Target, the bacteriophage SP-beta YorD domain-containing protein from Paenibacillus: MKAVPKVNTEGLYIEDMLVDDAFSGVVPFYDSKSSVTLESKDEPGLPTTLEEQDLKIVGYIVGVPVPSGLYNPCFDLAAWEAREDDKSVDSTVFWKEGLSTEEINELTKPPGPSELEQIVAKLEEREMEVADLKSQNEALGGQIVRMELRVLTLENLK

Starting design, a 68-residue minibinder: QRVNALVRIDRDGNFDVYGWVYDERAGRWRLFASFVVNVPADYSPEERRRLARRLLRAARRLARRSAQ

Predicted structure:
């Protein structure tokens, strides 16, 4: 068994589907089906024959592996339908990038200078907060020492 | 005879099974079977794989019969 992509009517990848190793080509996928309840582990319910009717195509199952390097794989259904039946053509060429150049640029854009400036400004703000907390701790420590000396003094008056 | 079979596993572990036969006169794949098998929750992963293989084989068998 192997996994093959399901695409929508525009060719955009949706999910993987489980097929046997002999699965090939591109087949339409429809929105209607019948159901069978499994009665036991040893004797599963078997399929009923579905007669062809006016079913609406909602996508396709593509028996062509998706090449690496695509952000959002899209299968060129129109080119597949228009292809010559020539076995020398590598069918993976029908997979293309589904994101625009602008969308890819936005996903892969390094942080801009203003973003880096914002990060630096936040770090500087936190450094100032740490310095202020250190100053407060030193002041509190001094108050504690003065209070200890006052307590000791009061104890000696008695 | 050119046939295709597919099993989709849903969130509950039930199997949606599909079968196609290639209609050479029309030059297109024709759906011949579509059905759901409700799988008991106590099936192990190995039992599910065995069932999937059996269902795919059965779908191919039905497709060959429907092509006649």

The site centres on target strands bearing Met17, Val19, Val27, Phe29 and Ile61, bordered by loop residues such as Met1, Asp20 and Phe23. The binder meets this largely hydrophobic surface with three strands and a helix. All structures and outcomes here are computed predictions, and real binding may differ.

The first trial is W29I/S34Q, in the binder's third strand. Trp29 rests on target Val27, while Ser34 only grazes target Ser32 and Leu50. The variant is a poorer predicted binder, and the start remains the working design. No reliable pose emerges; losing the broad indole ring may matter, but the two mutations cannot be separated.

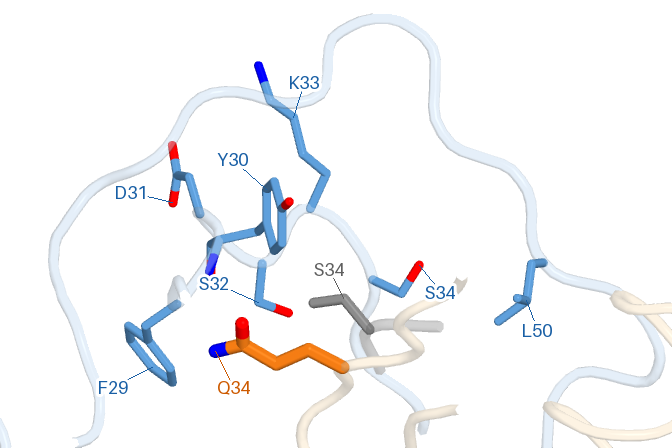
S34Q near target Ser32 and Leu50, with the old side chain gray, the new one orange and target residues blue. Only one of the repeated predictions is pictured each time, with dashes for its possible hydrogen bonds; the text follows the consensus of the predictions, so the two can differ.

R8L/V36E replaces Arg8, which lies against target Met17 from the first strand, and Val36, a third-strand residue with no steady partner. Predicted binding is weaker. The binder's placement becomes uncertain, so contacts offer no explanation, though glutamate generally suits a strand less well than valine.

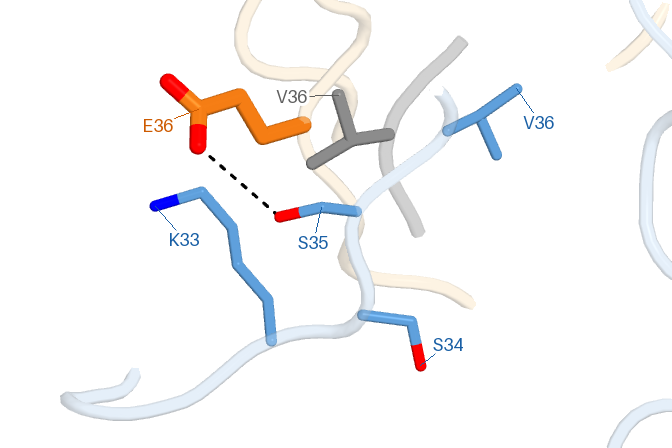
V36E beside target Lys33, Ser34, Ser35 and Val36.

Y18Q changes a second-strand tyrosine that leans on target Phe29. It is expected to enhance affinity and enters the working design. Gln18 still touches Phe29, and also meets target Tyr30 and hydrogen bonds to its backbone. The pose shifts, bringing binder Ser34 to target Ser32 and binder Glu47 to target Lys41, while binder Arg49 draws away from target Met1. The flexible amide probably satisfies a backbone group that the rigid ring could not.

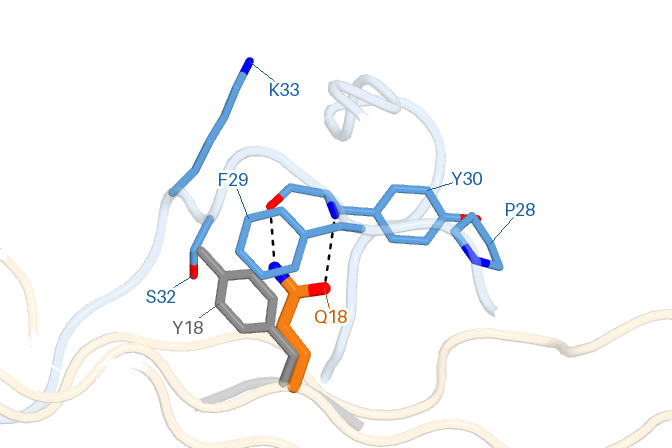
Y18Q with target Pro28, Phe29 and Tyr30.

On the same strand, W20Y alters a tryptophan that covers target Val27 and Pro28 and hydrogen bonds to the Pro28 backbone. The mutation is predicted to be harmful. Tyrosine keeps these interactions and reaches target Tyr30, and binder Arg8 and Asp16 pick up target Phe29. However, binder Leu6 loses target Val19 and binder Leu56 loses target Asp20, suggesting that the larger ring seats the whole interface better.

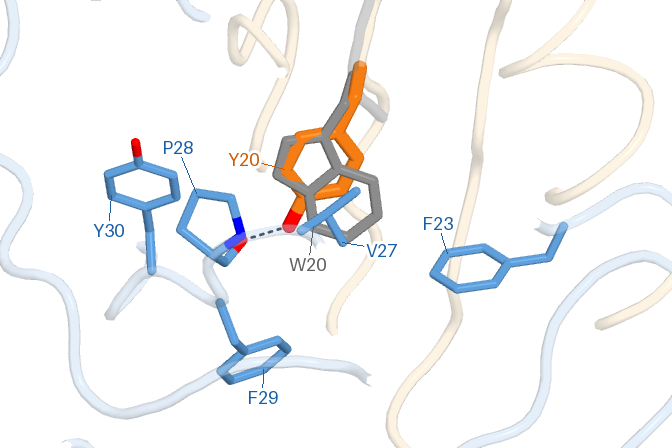
W20Y with target Val27, Pro28 and Tyr30.

V7F/L51E involves Val7, whose backbone pairs the first strand with target Leu18, and Leu51, a helix residue touching target Pro44. Predicted binding is much weaker, with no dependable pose. Phenylalanine might disturb the strand pairing, or glutamate might put a charge where hydrophobic packing is needed.

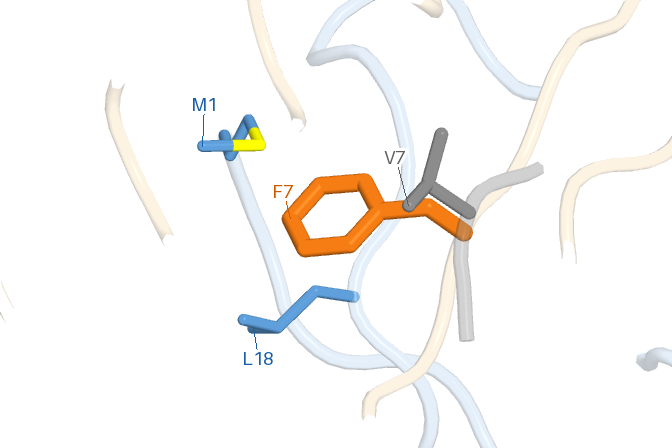
V7F near target Met1 and Leu18.

In A5V/E47D, first-strand Ala5 lies at the edge of target Val19, Asp20 and Phe23, and helix residue Glu47 forms a salt bridge with target Lys41. The pair is predicted to be strongly deleterious, and the complex is no longer well defined. Crowding by valine and the shorter reach of aspartate are both plausible causes.

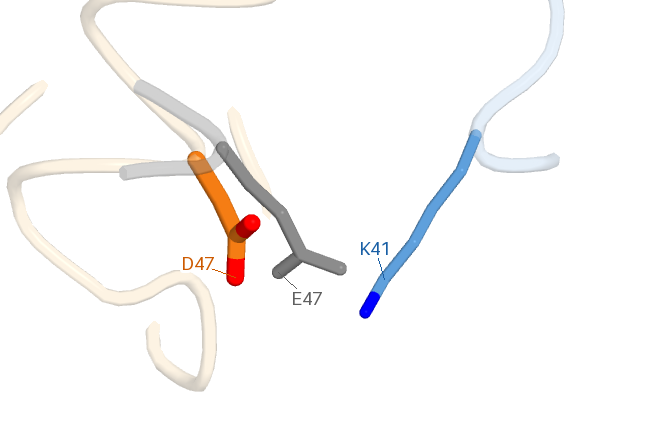
E47D beside target Lys41, with the variant laid onto the earlier design's pose.

W29Y exchanges the binder tryptophan on target Val27 for a smaller aromatic. This is expected to reduce affinity, although tyrosine still touches Val27. Tryptophan may simply cover that valine more fully, a reading that also fits the earlier trial containing W29I.

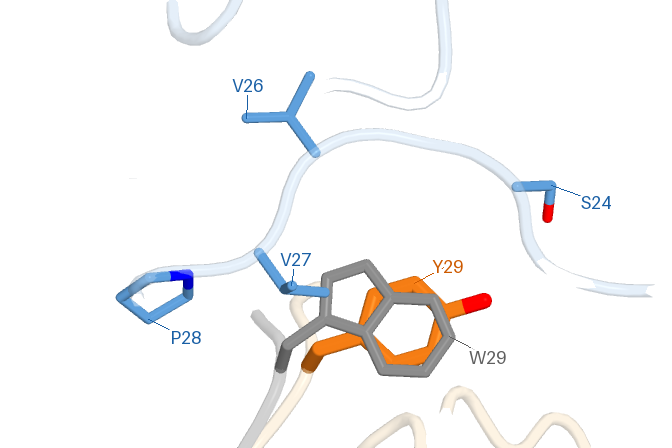
W29Y with target Val26, Val27 and Pro28.

R49V replaces a helix arginine that now only brushes target Met1. The change is predicted to be neutral and is not kept. Valine is just as marginal a neighbour of Met1, so this side chain seems to contribute little in this pose.

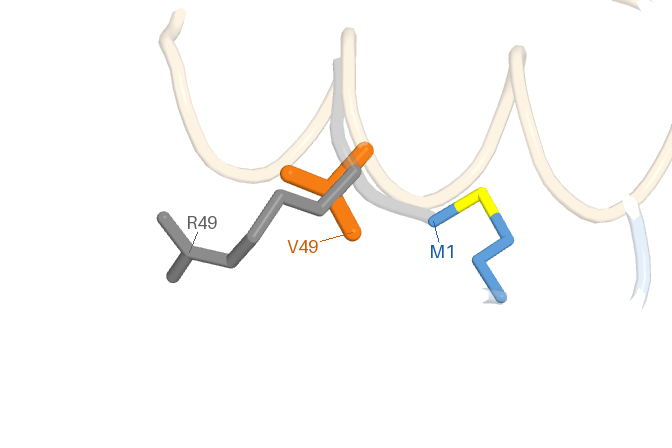
R49V next to target Met1.

S34A removes the hydroxyl from binder Ser34, which hydrogen bonds to target Ser32 and has a backbone hydrogen bond with target Ser34. Predicted binding is about the same, and serine stays. Alanine merely skims target Leu50 in a shifted pose, where binder Phe35 and Tyr43 leave target Leu46 and Leu38, respectively. These contacts with target loops appear dispensable.

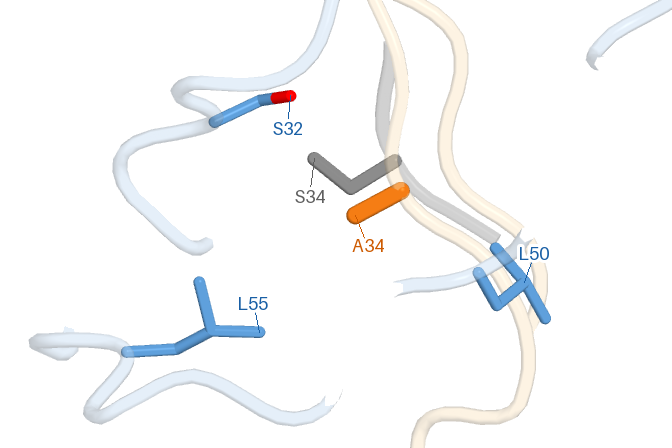
S34A with target Ser32, Leu50 and Leu55.

F32R/S66A changes Phe32, a third-strand residue with only a glancing contact to target Leu50, and Ser66, a helix residue with no lasting target contact. The result is a better predicted binder, and both mutations join the working design. Neither new side chain engages the target more closely, though binder Arg8 gains target Phe29. Arginine may suit an exposed position and alanine may steady the helix, but neither can be credited alone.

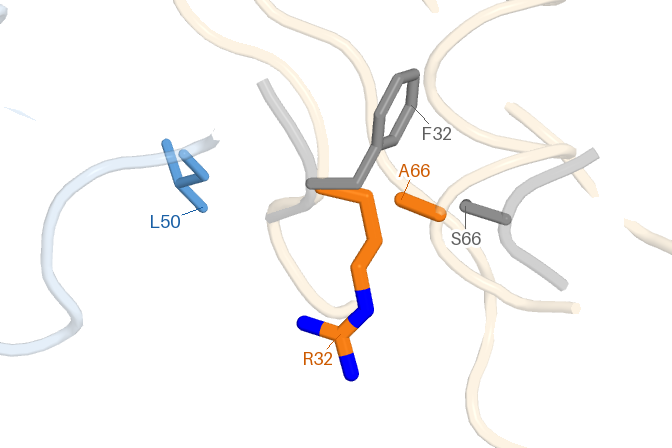
F32R/S66A shown with target Leu50.

L6F enlarges a first-strand leucine nestled among target Met17, Val19, Phe29 and Ile61. It is expected to reduce affinity sharply. No convincing pose is found, probably because this hydrophobic patch leaves too little room for a phenyl ring.

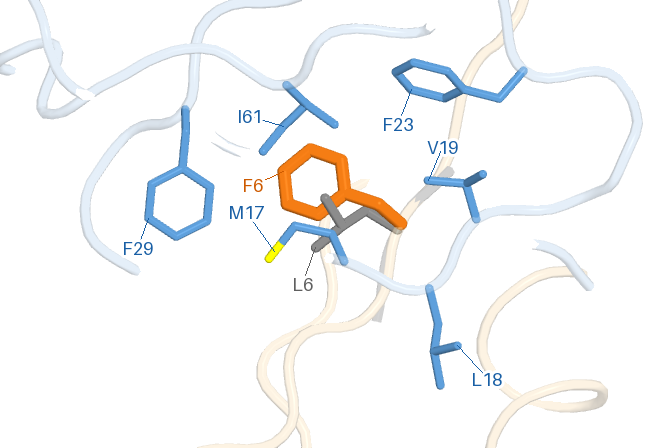
L6F among target Met17, Val19, Phe29 and Ile61.

Y43E puts an acid in place of a binder loop tyrosine that lies along target Lys41. It is predicted to be harmless but is not carried forward. Glutamate scarcely reaches target Ser40 and makes no salt bridge with the lysine. The binder's third strand gains contacts with target Ser35 and Leu38 while losing target Leu46, changes that may roughly cancel.

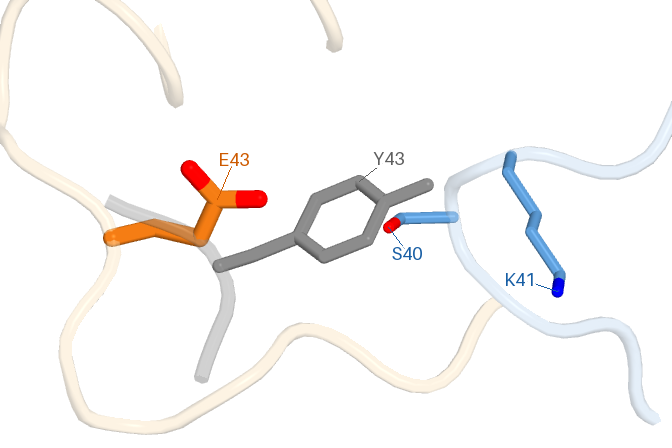
Y43E near target Ser40 and Lys41.

N4I/A52F alters the first strand and the helix. Asn4 sits against target Phe23 and Val27 and hydrogen bonds to the backbone of target Ser24, while Ala52 lightly touches target Met1. This variant is a far poorer predicted binder and cannot be placed reliably. Isoleucine cannot make the side-chain hydrogen bond, though the bulk of phenylalanine could also contribute.

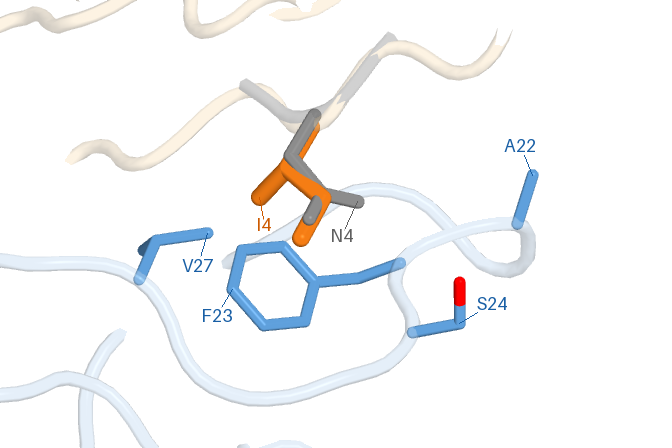
N4I with target Phe23, Ser24 and Val27, overlaid on the earlier design's pose.

L6F/Y43R combines a change at Leu6, in the patch around target Met17 and Ile61, with one at Tyr43, beside target Lys41. Predicted binding is far weaker, and the pose is unresolved. L6F does comparable damage alone, so it is probably sufficient here, and the effect of arginine remains unknown.

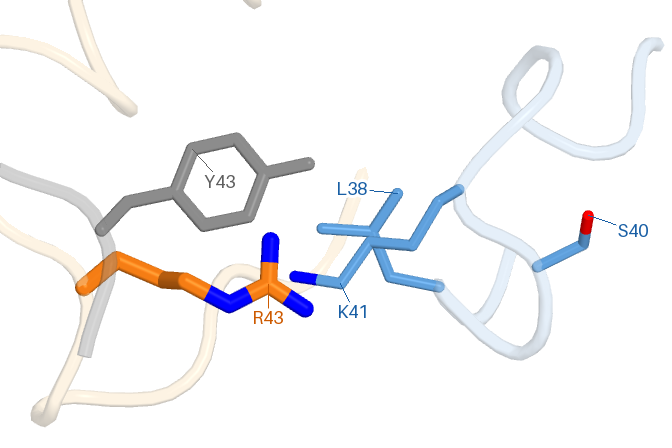
Y43R with target Leu38, Ser40 and Lys41.

Q18I replaces the binder glutamine that touches target Phe29 and Tyr30 and bonds to the Tyr30 backbone. The mutation is predicted to be very harmful. Isoleucine hardly reaches Phe29, and as the pose moves, binder Trp20 loses its packing against target Pro28 and binder Leu31 leaves target Tyr30. Since glutamine outperforms both tyrosine and isoleucine, a well-placed amide seems to matter more here than hydrophobic surface.

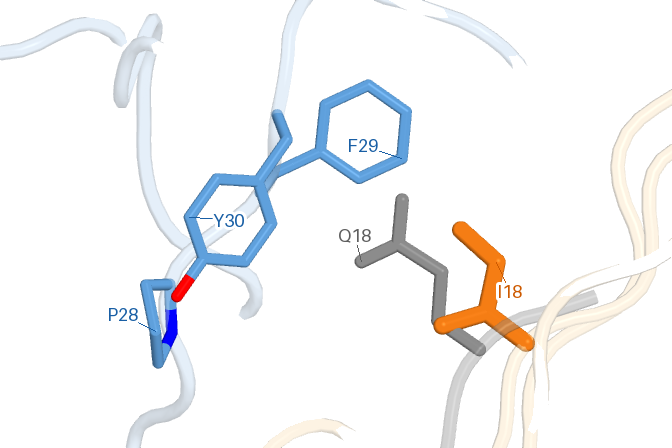
Q18I beside target Pro28, Phe29 and Tyr30.

N4V changes only Asn4, the partner of target Phe23, Val27 and the Ser24 backbone. A large reduction in affinity is expected, and no trustworthy pose remains. Valine, like the isoleucine tried earlier, is nonpolar and branches close to the backbone, and either feature may fit poorly against this target loop.

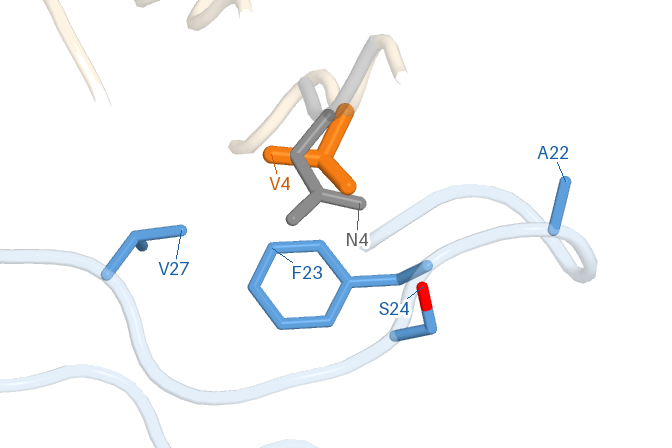
N4V near target Phe23, Ser24 and Val27, superimposed on the earlier design's pose.

L6A trims the binder leucine that contacts target Met17, Val19, Phe29 and Ile61. Predicted binding is much stronger, and the variant becomes the working design. Alanine itself makes only faint contact, but the binder shifts: its Arg8 forms a salt bridge with target Glu15, and its Asp16 and Trp20 settle against target Phe29. With alanine ahead of leucine and phenylalanine far behind, a small side chain probably lets the surrounding sheet fit more closely.

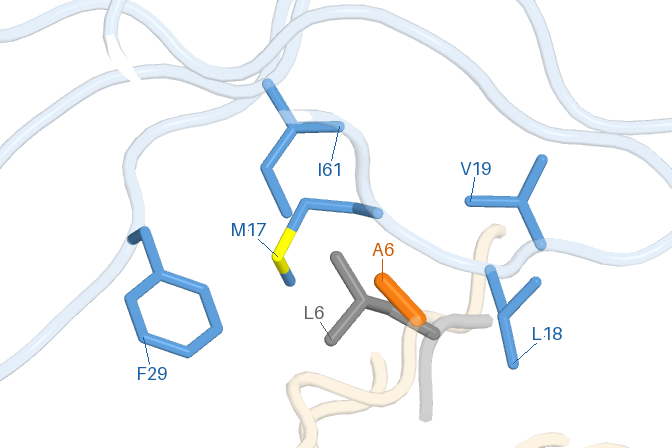
L6A among target Met17, Leu18, Val19, Phe29 and Ile61.

N4E/L62M changes Asn4, still against target Phe23, Ser24 and Val27, and Leu62, a helix residue just within reach of target Pro47. The pair is predicted to be neutral and is not adopted. Glutamate retains only Phe23, and methionine grazes target Pro44 and Gly45. Binder Leu31 gains target Leu55, while binder Leu51 and Arg60 lose packing against target Leu38 and Asp20, respectively. Unless methionine masks a loss, the Ser24 hydrogen bond is not essential, and polarity or shape may better explain the preference at binder position 4.

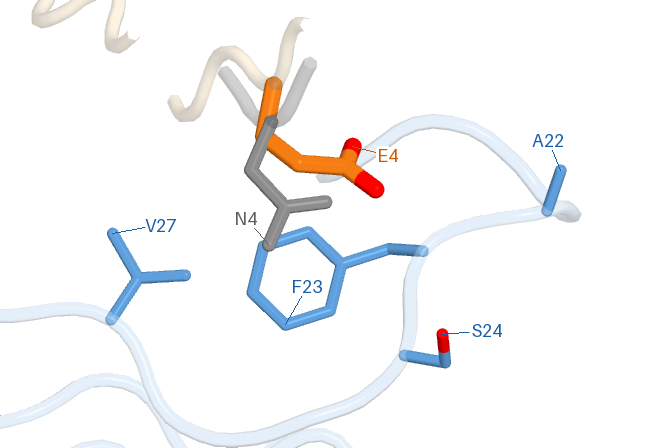
N4E with target Ala22, Phe23, Ser24 and Val27.

The best design overall carries L6A/Y18Q/F32R/S66A and is a far better predicted binder than the start, with a confidently modelled interface: QRVNAAVRIDRDGNFDVQGWVYDERAGRWRLRASFVVNVPADYSPEERRRLARRLLRAARRLARRAAQ

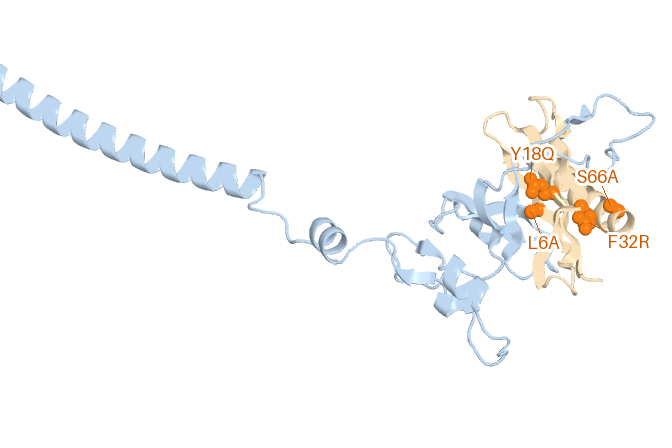
The final complex, with the target pale blue, the binder pale orange and the side chains that differ from the start as orange spheres.

The predictions favor a binder that engages this target's backbone while covering the hydrophobic side chains alongside it. At the centre, that means glutamine at binder position 18 for the backbone of target Tyr30, tryptophan at 20 for the backbone of target Pro28 and its neighbours, and tryptophan at 29 over target Val27. Position 6 is best kept small, which appears to let binder Arg8 reach target Glu15 and the second strand close over target Phe29. Position 4 favors a polar side chain such as asparagine.

Around this centre, the modelled binder pairs its backbone through Val7 with target Leu18, and through Val36 and Asn38 with target Ser34 and Val36. Its helix covers target Met1 and Val19, and its Arg60 forms a salt bridge with target Asp20. Binder positions 34, 43 and 49 each tolerate a substitution, and Arg32 and Ala66 are supported only as a pair. The predictions argue against bulk at 6, branched hydrophobic residues at 4 or 18, and smaller rings at 20 or 29. They also disfavor R8L/V36E, V7F/L51E and A5V/E47D, without showing which mutation in each pair is responsible.